Mutations of a helical minibinder against the putative protease YdeA

A histidine on a surface loop of the putative protease YdeA marked one end of the site studied here, which ran from that loop across a neighbouring helix carrying both acidic and basic side chains. The binder was a 63-residue miniprotein of two helices. All structures and outcomes described below were computed, and none was measured.

Target sequence: MPRIALALTEDFADWEPALLIAAARGYLGVDIVTASPDGAPVTSMGGLNVTPDMAYYELDPETIHALVIPGGLIWEKGAAPDFTDLVHRFRTQHRVVAGICAAASALAGTGVLNHVAHTGNSVDSHSKYESYQGAEHYRDQPQAVSDKGIITAPGSAPVTFAAEVLKALDLWGPEAEAEIAVFSAEHR

Starting binder sequence: MKKMTKKEYLARRRDLIARAEFNLQDPIDSGVGDDPEIMARGIRNAAEAIRQIGENDERYRRQ

This is the structural model for those sequences.
């Protein structure tokens, strides 16, 4: 049974992880664990109060198969945590790591995007991080990008973000596809 | 001079080990491990993390 960790911050963008975690848990039986930097409660952009299961340092890549980091307003406030140590711990055990919106740029800051195909809100937002050397691998597209267990997406792409995480976990089948694809219908 | 707790010491040690491992593994895992410029950068970054492990261990032992 795959387990997904949701690494939350204050002001996390509710819509970014929502389809993924609801589909994964509700339809596919995936175990979802939540964390905040120190284990304290956080409030989402939408005002939802979340009491996380644990702190970031308690997240164990031996039992957790994917680390998912949503973006949010905390990056605009200059108060986002540094994800480098957490991301490196998961990547050294070859686990899936996924970041969306501002969190995709946070992944750029960890060095994890330097040699894999990826996307995000813009290559310019990634390039603000001194450690980012992956611009030649940036794909300017509206859909999520998946390469070598790294998933990145602009904040406007929660649907393909969900799909790519499930594919990377080998959970993408007819049921998952049917439940996710309906969320694209309103844009047709 | 603020002393490190055992919890703080072990967490920092674990994080530095992961940083060293990532910098050596990532170019290889990404299929670019035969590029000498990329590998040299990863090796330099890993060596710095390893140096910091030694400093952190010595600092904790001496406090």
């Amino acid at each position: 049974m795959p387990r997904i960790a949701l690494a939350l911050t204050e002001d996390f963008a509710d819509w970014e992880p929502a389809l993924l975690i609801a589909a994964a848990r509700g339809y596919l039986g995936v175990d979802i664990v939540t964390a905040s930097p120190d284990g304290a409660p956080v409030t989402s952009m939408g005002g939802l109060n979340v009491t996380p299961d644990m702190a970031y340092y308690e997240l164990d890549p031996e039992t957790i198969h994917a680390l998912v980091i949503p973006g949010g307003l905390i990056w605009e406030k200059g108060a986002a945590p540094d994800f480098t140590d957490l991301v490196h711990r998961f990547r050294t055990q070859h686990r899936v790591v996924a970041g969306i919106c501002a969190a995709a740029s946070a992944l750029a800051g960890t060095g994890v995007l330097n040699h894999v195909a990826h996307t995000g809100n813009s290559v310019d937002s990634h390039s603000k991080y001194e450690s980012y050397q992956g611009a030649e691998h940036y794909r300017d597209q509206p859909q999520a990008v998946s390469d070598k267990g790294i998933i990145t997406a602009p904040g406007s792409a929660p649907v393909t973000f969900a799909a790519e995480v499930l594919k990377a976990l080998d959970l993408w089948g007819p049921e998952a596809e049917a439940e996710i694809a309906v969320f694209s219908a309103e844009h047709r | 001079m603020k002393k490190m707790t055992k919890k703080e010491y072990l967490a920092r040690r674990r994080d530095l080990i992961a940083r060293a491992e990532f910098n050596l593994q990532d170019p290889i895992d990404s299929g670019v491990g035969d590029d000498p410029e990329i590998m040299a950068r990863g090796i330099r970054n890993a060596a710095e993390a390893i140096r910091q492990i030694g400093e952190n261990d010595e600092r904790y032992r001496r406090q």

In the starting model, the binder's first helix lay along target residues Y57, D85, R89 and T92, and placed F22 among target H88, R91, G111 and V112. Binder S30, V32 and I38 gathered around the loop histidine, H115, while binder R41 hydrogen-bonded to target Q133. Each trial mutated the incumbent, the best design up to that point, and was compared with it.

The first trial, I38M, was a probable severe impairment. In the binder's second helix, isoleucine had rested against target H115, whereas the methionine variant could not be placed reliably on the target. Methionine is also hydrophobic, so its longer, more flexible shape may have been the difficulty.

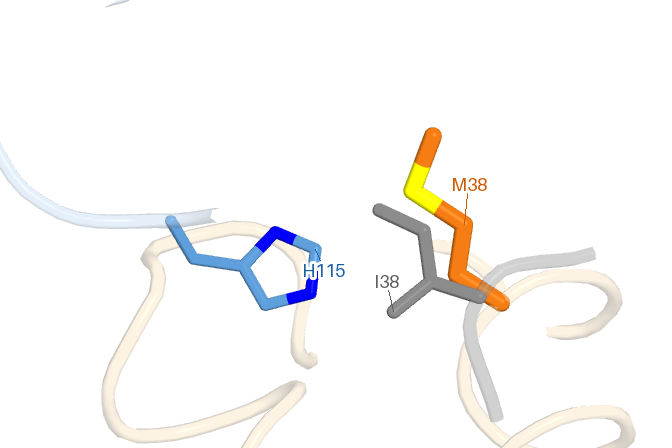
I38M beside target H115, overlaid on the earlier design's pose, with the old side chain in gray, the new one in orange and target residues in blue. Throughout, dashed lines are the polar contacts of just the one model drawn; the description keeps to bonds found in a majority of the models.

For I38R, the predicted outcome was a large loss of affinity. Again no dependable binding arrangement emerged. A long, charged side chain was presumably a poor substitute for compact hydrocarbon against the target's histidine ring.

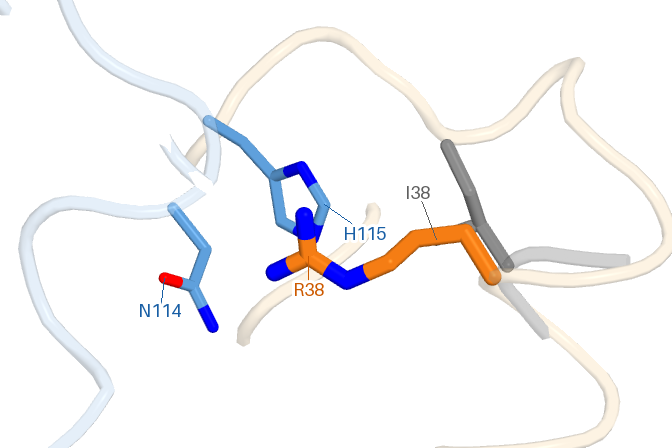
I38R overlaid on the earlier design's pose, near target N114 and H115.

The S30N variant was expected to bind more strongly than the incumbent. At the end of the first helix, serine had touched only target H115; asparagine kept that contact and also reached target K148. The larger polar side chain probably filled this edge of the site better, and S30N was carried forward.

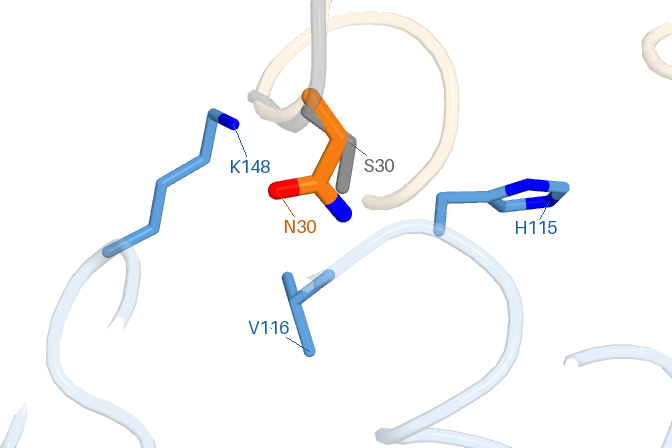
S30N with target H115, V116 and K148.

After I38S, the binder showed a loss in predicted affinity. Serine only grazed target H115, where isoleucine had packed against it. With the longer replacements also faring poorly, position 38 appeared to need isoleucine's particular combination of size, branching and hydrophobicity.

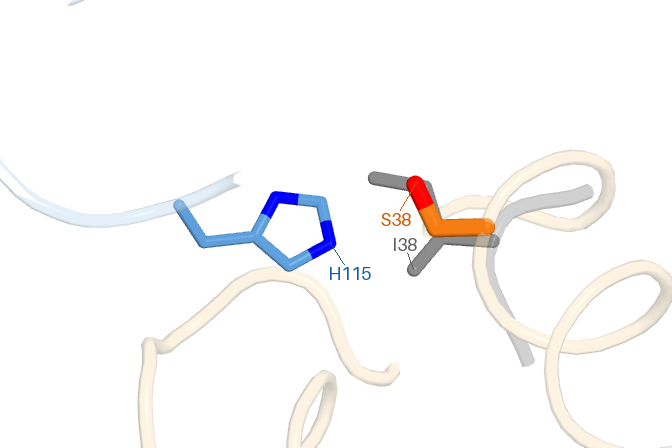
I38S with target H115.

With R41Q, modelled affinity improved. In the incumbent, this second-helix arginine lay against target Q133, while the glutamine made no persistent contact with the target. The contacts therefore did not explain the gain, but R41Q joined the incumbent.

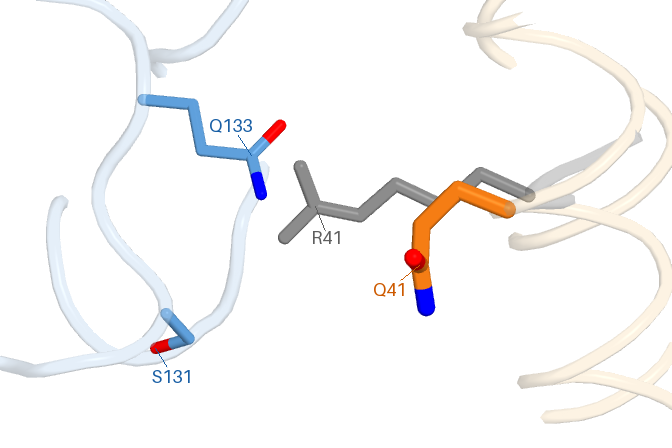
R41Q with target S131 and Q133.

Binding was predicted to be greatly diminished by D15R. The first-helix aspartate had formed a salt bridge with target R89, although it also lay against the like-charged target D85. Arginine might have paired with D85, but the variant had no trustworthy pose. Giving up the bridge and bringing positive charge toward R89 plausibly outweighed any such benefit.

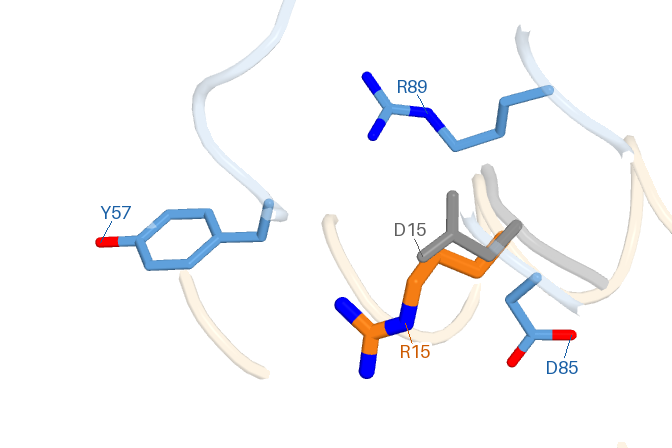
D15R with target Y57, D85 and R89.

The N45K trial was a probable wash. Neither asparagine nor lysine at this second-helix position engaged the target consistently. A hydrogen bond appeared between binder Q41 and target Q133 without an evident advantage, and the incumbent was retained.

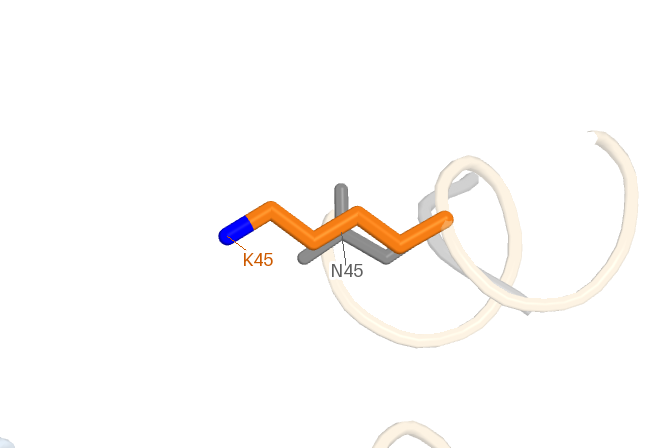
N45K, with no target residue near enough to be drawn.

For R14Y, the computed outcome was a steep loss of affinity. From the first helix, arginine had hydrogen-bonded to the backbone of target Y57 and lain against target R89, despite their shared positive charge. Tyrosine held neither contact, suggesting that a rigid ring could not reproduce arginine's reach and hydrogen bonding.

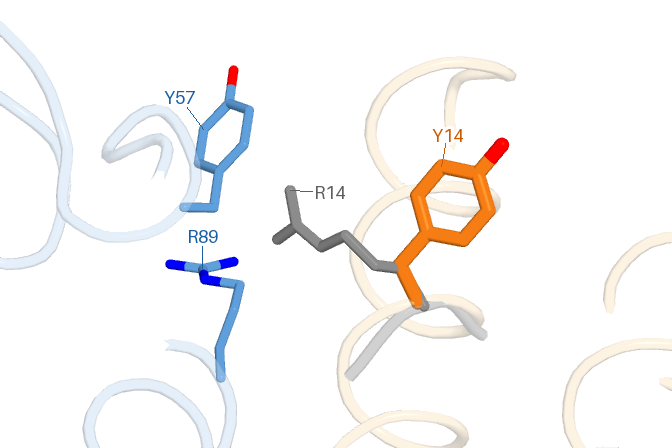
R14Y with target Y57 and R89.

The variant combining R14Q and A18L was expected to bind far more weakly than the incumbent. Glutamine lost the arginine's contacts with target Y57 and R89, while leucine, one helical turn along, rested on R89 as alanine had. The change at position 14 was the likelier cause, although the effect of A18L could not be separated from it.

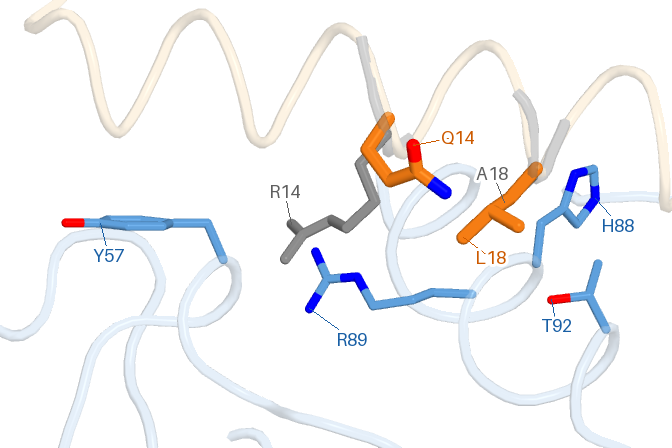
R14Q and A18L with target Y57, H88, R89 and T92.

After R14K, the binder showed a large drop in predicted affinity. Lysine preserved the positive charge, yet the complex could no longer be modelled with confidence. Charge alone thus seemed insufficient. Arginine's longer side chain ends in a flat guanidinium group, which can donate hydrogen bonds to a backbone such as that of target Y57 while lying against another arginine.

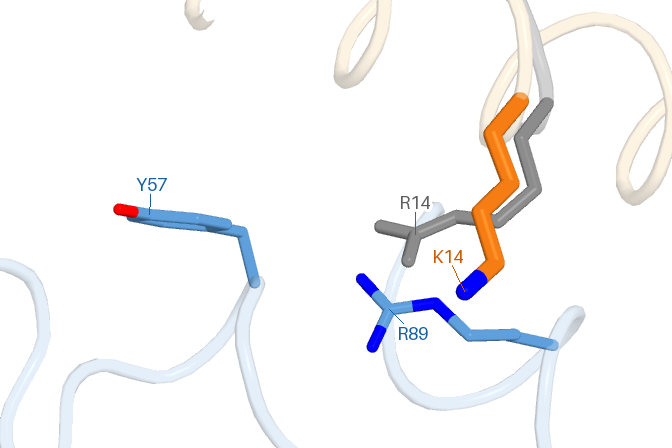
R14K with target Y57 and R89.

With R14Y and N30H together, modelled affinity worsened sharply. The original residues had held target Y57 and R89 at one end of the site and H115 and K148 at the other, and the double mutant found no reliable placement. Because R14Y had been very damaging alone, this trial said little about histidine at position 30.

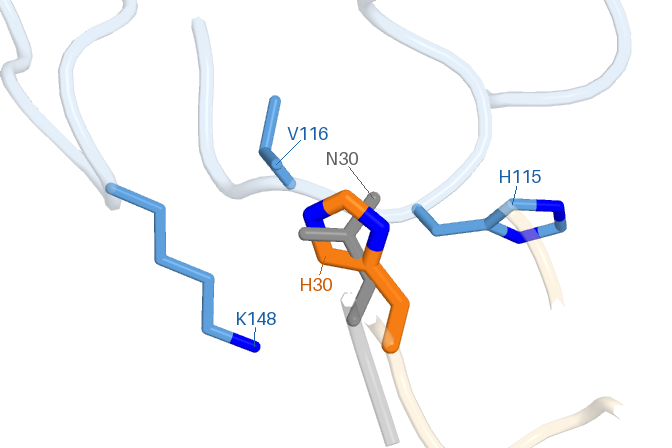
N30H, from the variant also carrying R14Y, with target H115, V116 and K148.

Binding was predicted to be much reduced by R14S. Serine made no lasting contact with the target, presumably being too short to reach the Y57 backbone. Elsewhere, binder E8 and A11 came against target Y57, and binder R12 formed a salt bridge with target D85, but these new contacts did not compensate.

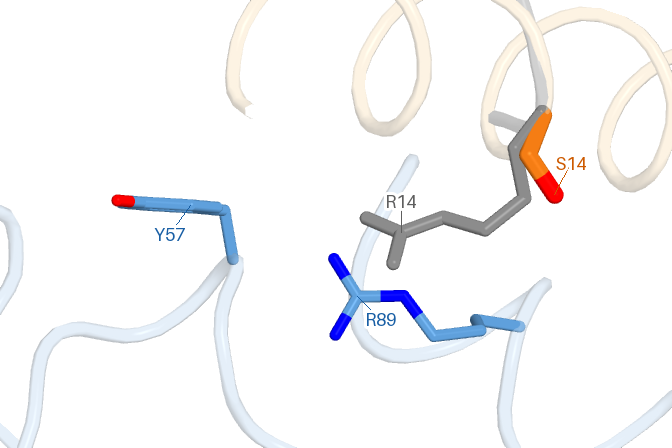
R14S with target Y57 and R89.

The D15V trial was a probable major impairment. Valine removed the like-charge encounter with target D85 along with the salt bridge to target R89, and the variant's position on the target became uncertain. Since neutral and positive replacements both fared badly, the bridge appeared to matter more than the nearby repulsion.

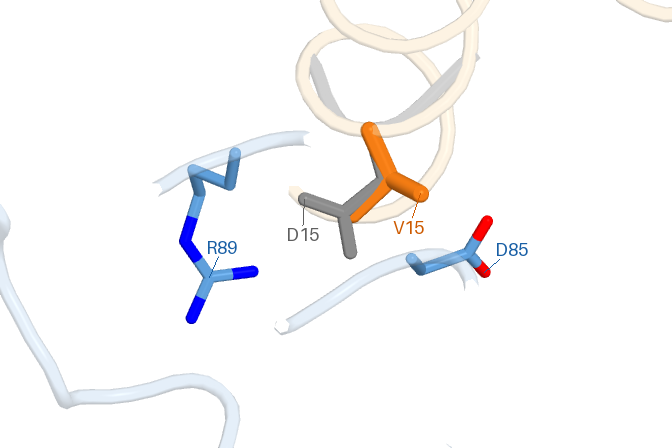
D15V overlaid on the earlier design's pose, near target D85 and R89.

For F22S with D26Q, the predicted outcome was a heavy loss of affinity. In the first helix, phenylalanine had nestled among target H88, R91, G111 and V112, whereas the aspartate had only brushed target G111 and H115. No convincing complex remained. Removal of the aromatic ring was the more plausible cause, but neither mutation was tested alone.

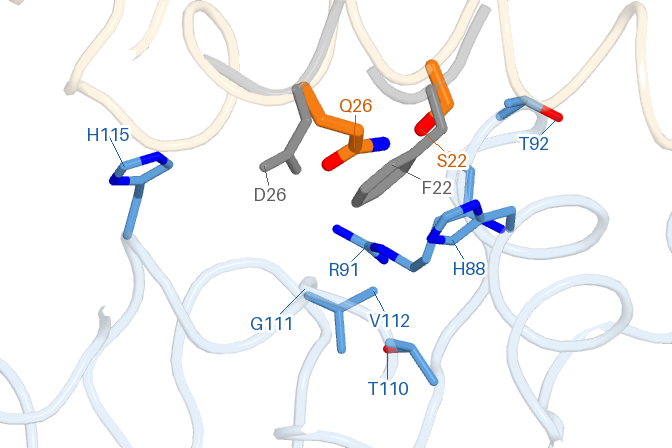
F22S and D26Q overlaid on the earlier design's pose, near target H88, R91, G111, V112 and H115.

The N56L variant was expected to bind more tightly than the incumbent. Neither residue at this position, late in the second helix, made a sustained target contact, so the interface offered no explanation. Leucine favours helices more than asparagine does and may have steadied the binder itself. The mutation was kept.

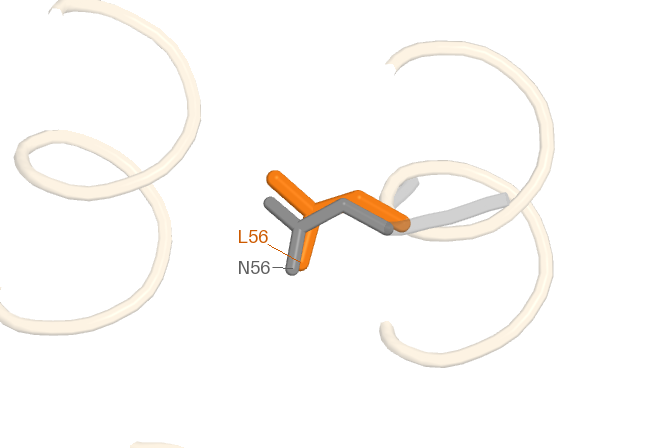
N56L, with no target residue within drawing range.

After N45K and R62S together, the binder showed a gain in predicted affinity. Both second-helix positions stayed out of regular contact with the target, before and after. The hydrogen bond from binder Q41 to target Q133 reappeared, but it had also accompanied N45K alone, without benefit. That comparison hinted at a role for R62S, although the earlier trial lacked N56L and R62S was never isolated. Both mutations entered the incumbent.

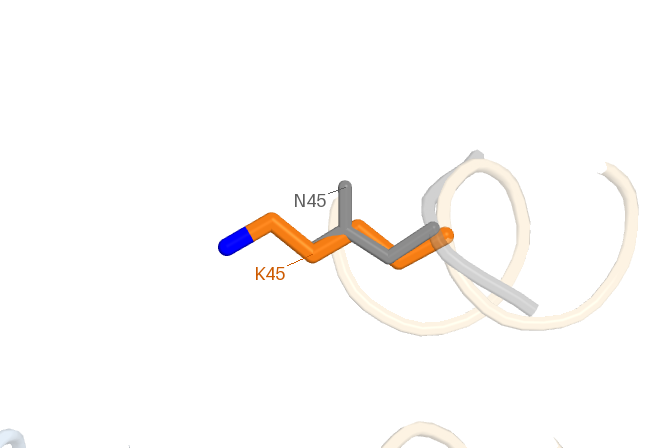
N45K, from the variant also carrying R62S, with no target residue close enough to be drawn.

With N30A, modelled affinity fell markedly. Alanine still touched target H115 but no longer reached target K148, and a contact regained between binder A18 and target R89 did not offset this. As with serine, the shorter side chain seemed unable to span the two loop residues.

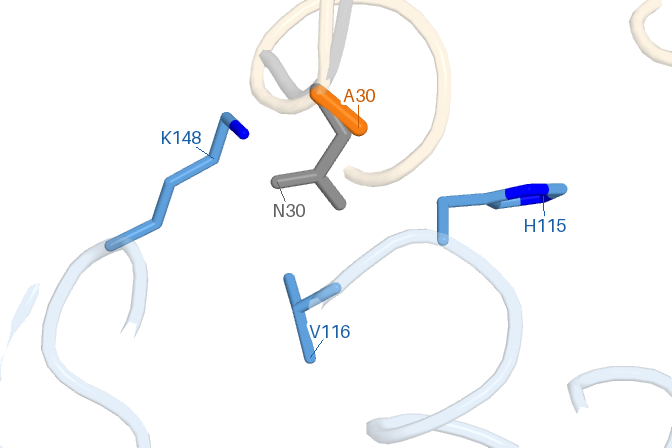
N30A with target H115, V116 and K148.

Binding was predicted to be diminished by F22Y. Tyrosine retained the contacts with target H88, R91 and V112 but lost the one with G111, and the hydrogen bond between binder Q41 and target Q133 also disappeared. The added hydroxyl may have kept the ring from seating as closely, and the incumbent stood.

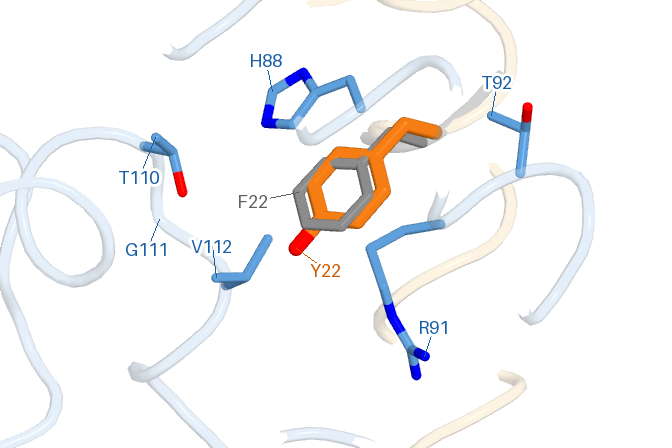
F22Y with target H88, R91, T92, T110, G111 and V112.

The best design overall carried S30N, R41Q, N45K, N56L and R62S. It was predicted to bind far better than the starting design, and its interface was modelled with confidence.

Final binder sequence: MKKMTKKEYLARRRDLIARAEFNLQDPIDNGVGDDPEIMAQGIRKAAEAIRQIGELDERYRSQ

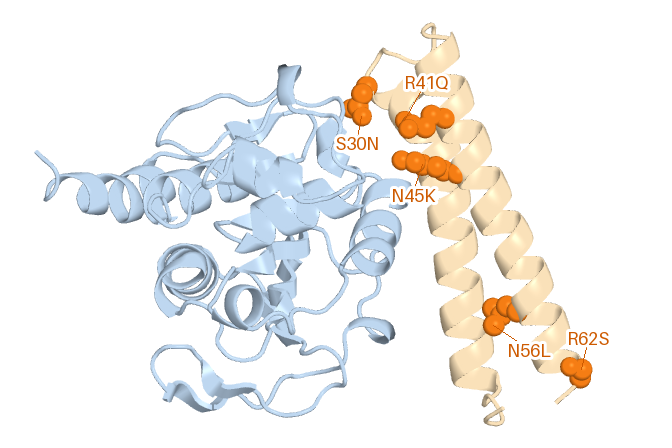
The final complex, with the target in pale blue, the binder in pale orange and side chains that differ from the start as orange spheres.

Taken together, the predictions favoured an interface carried by binder positions 14, 15, 22, 30 and 38. Position 14 called for arginine, reaching the backbone of target Y57 and lying along R89, and even lysine was no substitute. Position 15 called for aspartate to pair with target R89, despite nearby D85. The hollow formed by target H88, R91, G111 and V112 preferred phenylalanine at position 22 to tyrosine. On the loop side, the models favoured asparagine at position 30, spanning target H115 and K148, and isoleucine at position 38 against H115. Glutamine was preferred to arginine at position 41, near target Q133, and further gains came from second-helix positions outside the interface, for reasons the contacts left open.

The predictions argued against shortening the side chains at positions 14, 30 and 38, placing a longer or charged one at 38, or removing the acid at 15. They also cautioned against treating similar residues as interchangeable, or replacing a residue merely because it sat near a like charge on the target.